Nanobody substitutions against chloroplast translation initiation factor IF-1

Target, chloroplastic IF-1 (possibly a single domain of it): MKKKSRLILEGIVTQCLSNGLFRVKLKLNDELIIAYLSGKIRQNFIRIIVGDKVDVELSLYDLTRGRIIHRYRSQNKNS

Starting nanobody: QVQLQESGGGLVQAGGSLRLSCAASGSTDGIVWMGWYRQAPGKEREQVAGIWINGRTSYADSVKGRFTISRDNDTVYLQMNSLKPEDTAVYYCAALLLLEYPGVLSILYWGQGTQVTVSS

Modelled complex:
């Protein structure tokens, strides 16, 4: 309930780094943070590339690092 | 609900200083970040400076070394030194609240803005 407040912000992946890390620019303030993929992203074989819109979970105690928990898809459905 | 009240704007000569204040009131317990944006006529609103609940600060490159953001409880300050005509803009305070609901809920609240005009 409250032991873990989840801070989740939108961002754009600006760089793929080595060792499975990504640089993400936060929509809030254009700050760049370093993020890794969540286990769910990896388990579902979701590939992350530069330009992808993502949700990143940040720790309130280390706001320079985060975890990518969702990738937004381009709209296809023709929609 | 959170209300933000800016103050401290005005007219100043190039090279001068101003200090902006933004007081947050209402249900402020969930604020995790506060910051300043600015918008000059004909331009897009841009981030100027921000401060997270843990004290970490960030600045736009155009203001580094001249502007300093600080926080005292629910009030945030922007000390603006060595002002230039290109700093002329409406400055908006913003606060990011983290709500404790199931799911992801964060809400960005905005102030009404305060005019800063730097004459040459």

The target site combined strand residues, including L7, I8, L9, E10 and E31, with loop residues, including K3 to R6, L28, N29, L60, L63 and T64. Each step made one substitution in the working design, the best nanobody so far. Numbering runs sequentially along each chain, with no antibody scheme applied. All structures and effects on binding were computed, and none was tested experimentally.

Step 1 scored S106->N in CDR3; the predicted effect was inconsequential. Serine had only grazed target I8 and L9, while asparagine lay against L7 and hydrogen-bonded to the I8 backbone. The added contact brought no clear gain, and serine stayed.

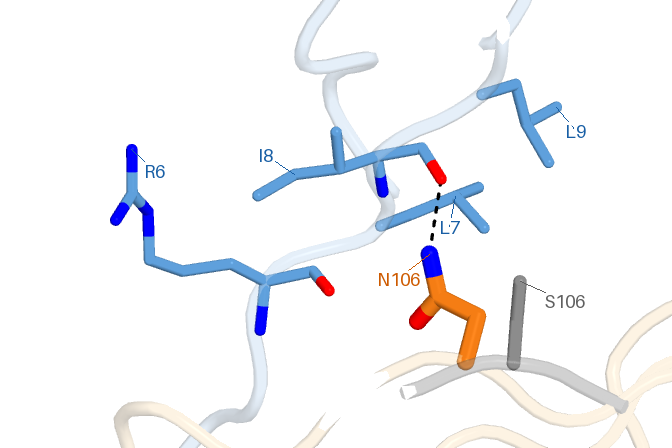
S106->N near target R6, L7, I8 and L9, with the old side chain gray, the new one orange and target residues blue. Throughout, dashed lines are the polar contacts of just the one model drawn; only those that persist from model to model count as bonds in the text.

Step 2 considered L98->I in CDR3. Predicted affinity was neither raised nor lowered. Isoleucine kept leucine's contacts with target S5, R6 and L7 but lost L60. Elsewhere, binder W52 reached target L58, and binder L99 and S106 formed backbone hydrogen bonds with target R6 and I8. Gains and losses may have balanced, and leucine stayed.

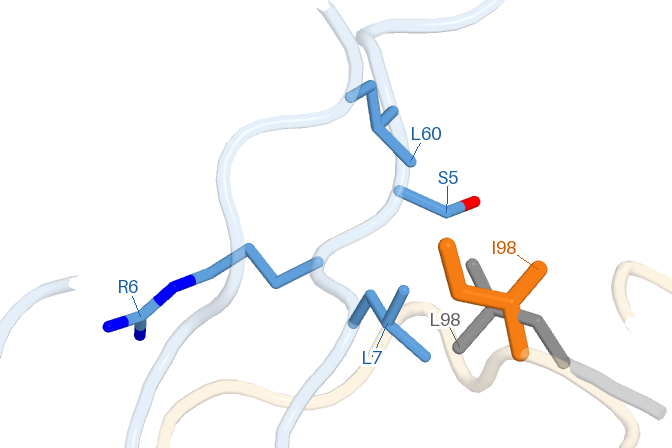
L98->I with target S5, R6, L7 and L60.

In step 3, L96->Y in CDR3 left the modeled interface plausibly less stable. Tyrosine touched target L9 and L28, as leucine had, and added a hydrogen bond to the I8 backbone. Binder L98 shifted from target S5 to K4, suggesting that the bulky ring disturbed the loop's fit. Leucine was retained.

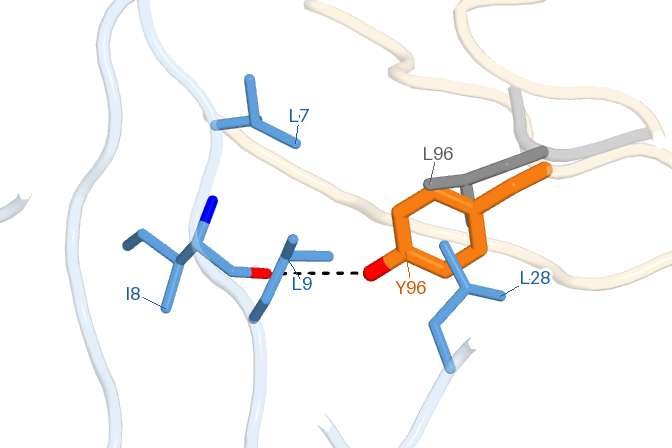
L96->Y with target L7, I8, L9 and L28.

Step 4 scored W52->I in CDR2; the prediction was strongly detrimental. Tryptophan had rested against target L9, L28 and L63 while hydrogen-bonding to E31. Isoleucine has neither that broad surface nor a side-chain donor, and the variant could not be placed reliably. It was dropped.

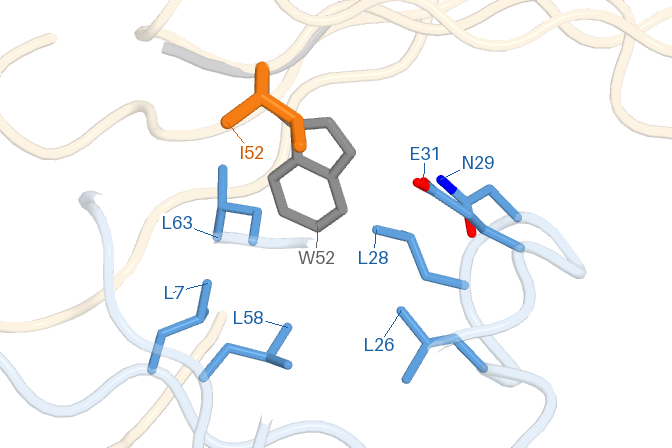
W52->I laid onto the earlier design's pose, with target L7, L26, L28, N29, E31, L58 and L63.

Step 5 considered V32->L in CDR1. Predicted affinity was lowered. Valine had touched target L60, whereas leucine touched L7. Trading one greasy partner for another did not obviously explain the loss. Valine remained.

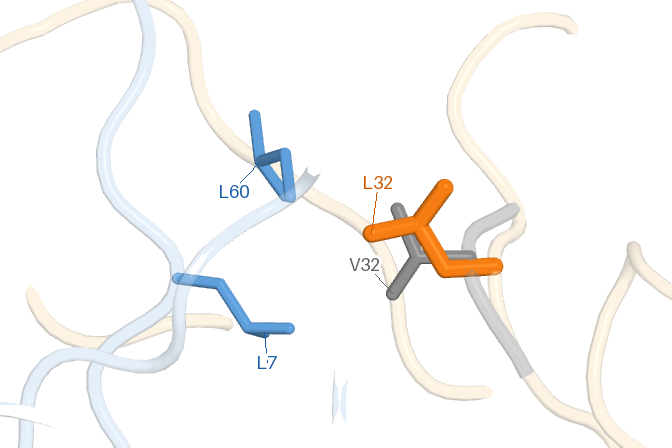
V32->L with target L7 and L60.

After W33->Q in CDR1, step 6, the modeled interface was plausibly much less stable. Tryptophan had covered target L28, and a flexible, polar glutamine is probably a poor cover for a leucine. The binding geometry became uncertain, and the substitution was discarded.

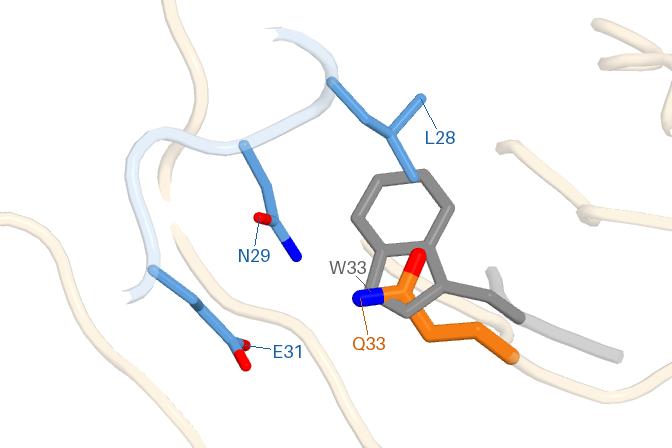
W33->Q with target L28, N29 and E31.

Step 7 scored W52->L; the predicted verdict was strongly detrimental. No dependable arrangement replaced tryptophan's contacts with the target leucines and E31. As with isoleucine, hydrophobicity alone appeared insufficient, and tryptophan stayed.

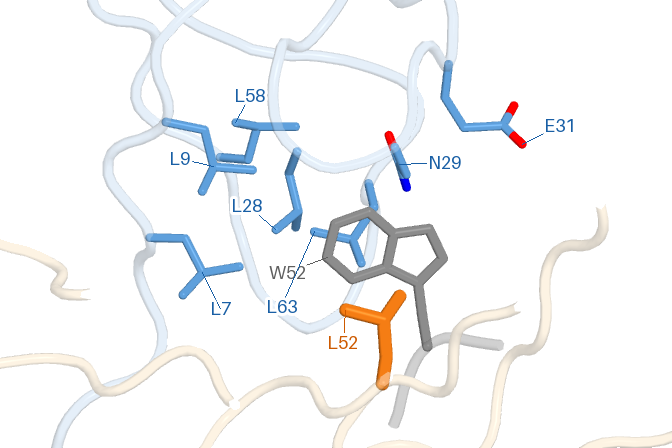
W52->L with target L7, L9, L28, N29, E31, L58 and L63.

Step 8 considered W33->N. Expected affinity was lowered, though less sharply than with glutamine. This small amide also removed the ring from target L28, and its contacts could not be established. The working design was still the starting sequence.

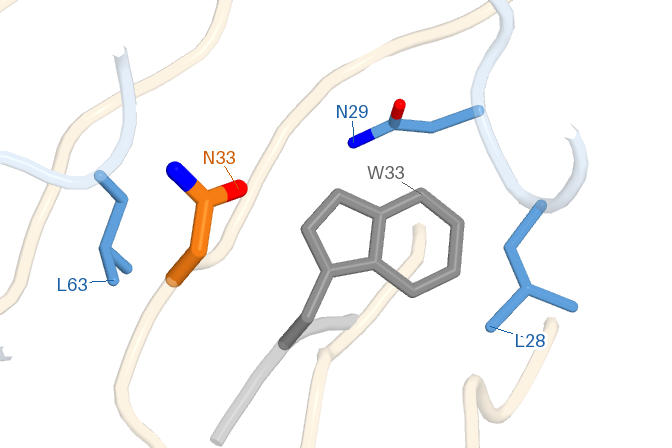
W33->N with target L28, N29 and L63.

With V104->Y in CDR3, step 9, the modeled interface was plausibly as stable as before. Valine had touched target I8, while tyrosine lay against S5 and R6, and the binder L99 backbone gained a hydrogen bond to S5. The position seemed tolerant of a different size and partner. Valine was kept.

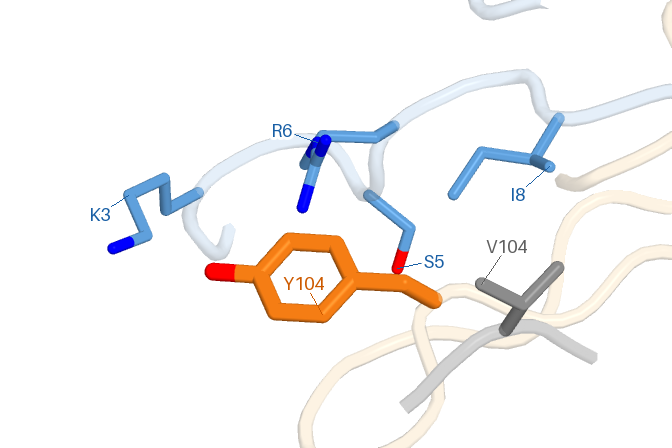
V104->Y with target K3, S5, R6 and I8.

Step 10 scored W33->Y; the predicted effect was beneficial. Tyrosine preserved the contact with target L28, and binder R56 gained one with target L63. Given the results for both amides, an aromatic ring seemed useful here, and the smaller ring may have let CDR2 settle better. This variant became the working design.

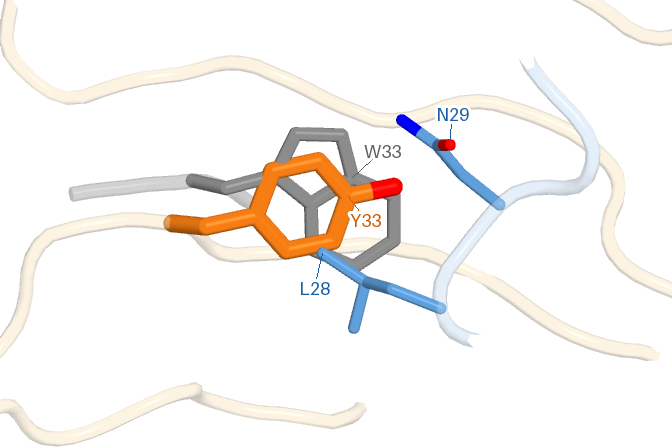
W33->Y with target L28 and N29.

Step 11 considered E100->Q in CDR3. Predicted affinity hardly moved. Glutamate had brushed target S5, and glutamine brushed K3 and S5, while binder R56 lost its contact with target L63. The negative charge apparently contributed little despite the lysines nearby. Glutamate stayed.

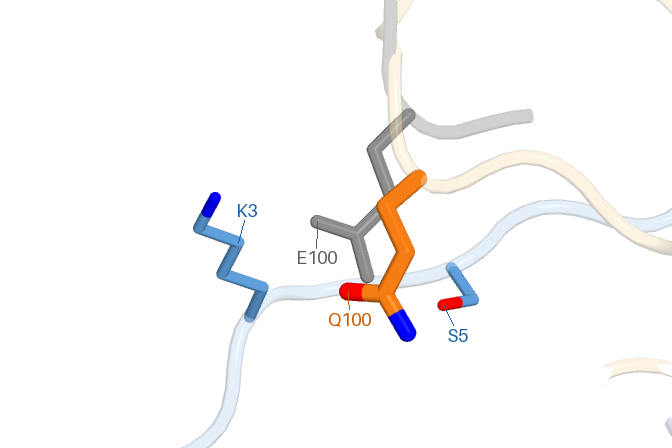
E100->Q with target K3 and S5.

Following W52->H in step 12, the modeled interface was plausibly far less stable. In the working design, tryptophan lay against target L7, L28 and L63. Histidine is aromatic and can donate a hydrogen bond, but was probably too small and polar for these leucines. Its placement was unreliable, and it was dropped.

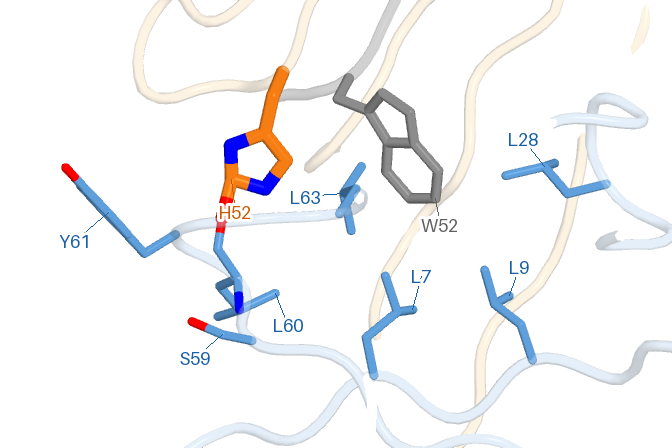
W52->H with target L7, L9, L28, S59, L60, Y61 and L63.

Step 13 scored R56->H in CDR2; the prediction was an inconsequential change. Arginine's salt bridge to target E31 became a hydrogen bond, and contact with L63 persisted. A polar partner for E31 seemed adequate without a full positive charge. Arginine was retained.

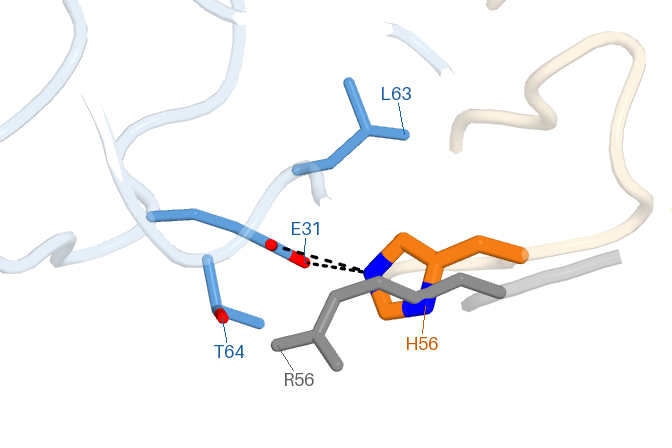
R56->H with target E31, L63 and T64.

Step 14 considered L99->N in CDR3. Predicted affinity was raised. Leucine had only skimmed target S5, whereas asparagine's backbone hydrogen-bonded to that of R6. Binder S106 likewise paired with the target I8 backbone, and binder L96 and L105 gained contacts with target L7 and L9, respectively, although binder R56 lost target L63.

Asparagine may have favored a loop shape that lay closely along the target strand. Similar backbone bonds had appeared in step 2 without benefit, so they were probably not the whole explanation. The working design now carried both Y33 and N99.

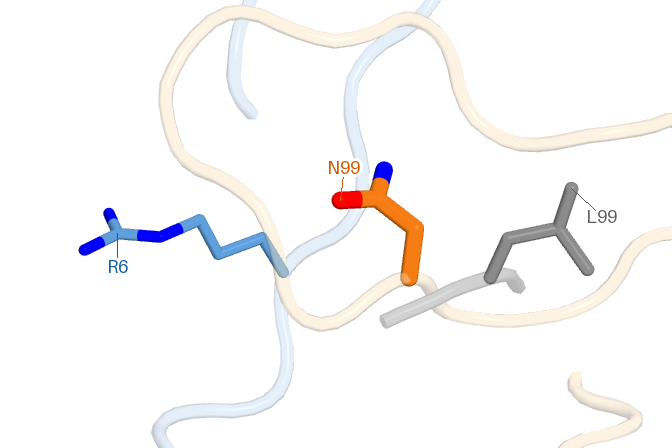
L99->N with target R6.

After S106->W in step 15, the modeled interface was plausibly much less stable. Serine had engaged the target I8 backbone through both its main chain and its hydroxyl. Tryptophan still hydrogen-bonded to I8 and touched L9, but the main-chain pairing was gone. Binder L96 lost target L7 and L9, and binder S58 lost target E31.

New contacts from binder Y33 to target N29 and binder R56 to target T64 did not compensate. Since asparagine had been tolerated earlier, the indole's bulk was the likely problem. Serine stayed.

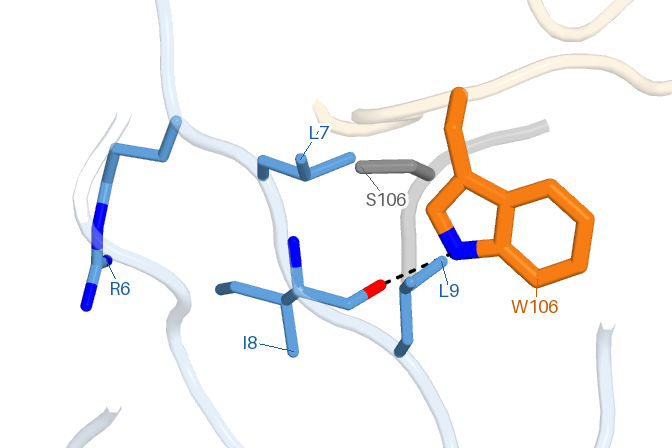
S106->W with target R6, L7, I8 and L9.

Step 16 scored E100->D; the predicted verdict was inconsequential. Glutamate by then lay against target K3, and the shorter aspartate met K4 instead. Either lysine seemed an acceptable neighbor, and the working design was unchanged.

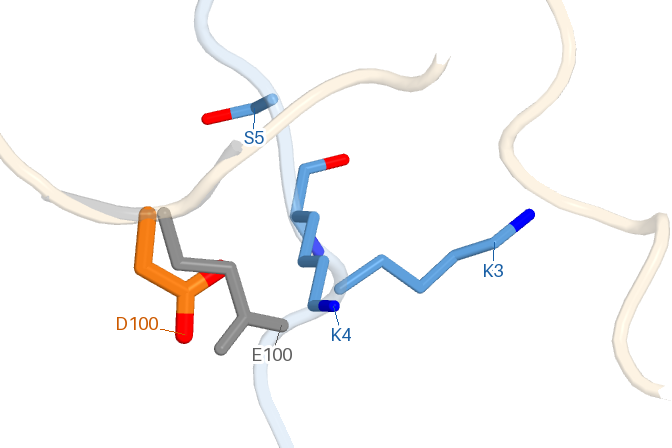
E100->D with target K3, K4 and S5.

Step 17 considered W52->N. Expected affinity was lowered sharply. Tryptophan had been touching target L28 and L63 and hydrogen-bonding to E31. Asparagine offered a donor but almost no nonpolar surface, which may be why no trustworthy complex emerged. It was discarded.

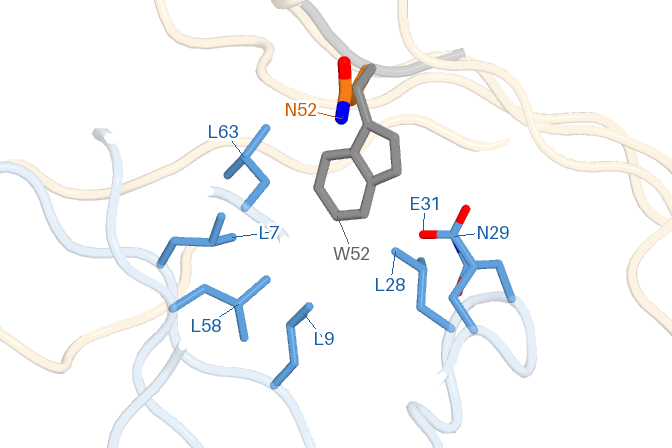
W52->N laid onto the earlier design's pose, with target L7, L9, L28, N29, E31, L58 and L63.

With P102->V in CDR3, step 18, the modeled interface was plausibly as stable as before. Both side chains rested against target R6, suggesting that a small nonpolar residue sufficed without proline's rigidity. Proline was kept.

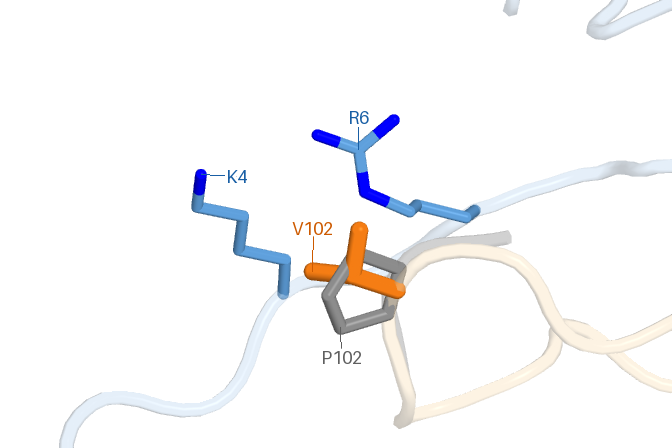
P102->V with target K4 and R6.

Step 19 scored W52->R; the predicted effect was strongly detrimental. Arginine could in principle pair with target E31, but its flexible, charged side chain was probably no substitute for a flat ring against L28 and L63. The binding mode was left unresolved, and tryptophan remained.

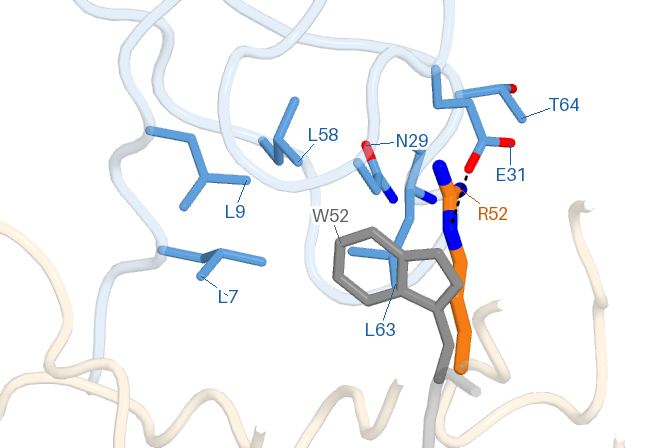
W52->R with target L7, L9, N29, E31, L58, L63 and T64.

The best design overall was the one from step 14, carrying W33->Y/L99->N. It was predicted to bind far better than the starting nanobody, with moderate confidence in the modeled interface.

Final nanobody: QVQLQESGGGLVQAGGSLRLSCAASGSTDGIVYMGWYRQAPGKEREQVAGIWINGRTSYADSVKGRFTISRDNDTVYLQMNSLKPEDTAVYYCAALLLNEYPGVLSILYWGQGTQVTVSS

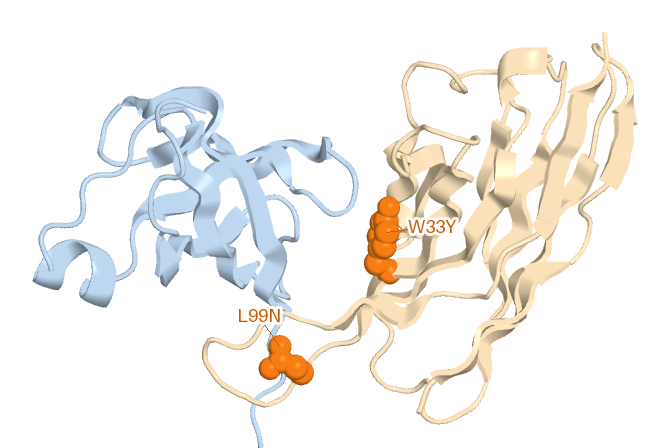
The whole final complex, with the target pale blue, the binder pale orange and side chains that differ from the start as orange spheres.

The predictions favored a binder that covered the target's leucines. Binder W52 lay against target L28 and L63 and hydrogen-bonded to E31, and none of the replacements tried came close. Target L28 was also met by binder Y33, L96, L108 and framework Y37, which hydrogen-bonded to its backbone. Position 33 did best with an aromatic ring, tyrosine over tryptophan, while leucine at 96 and valine at 32 outperformed the larger residues tried.

They also favored CDR3 running along target R6 to E10, with asparagine at 99, a small polar residue at 106, and binder L96, L98 and L105 providing nonpolar contact. Binder positions 100, 102 and 104 tolerated the substitutions tried, as did 56 with histidine facing target E31. The changes to avoid, on these predictions, were replacing W52, putting an amide at 33, and adding bulk at 32, 96 or especially 106.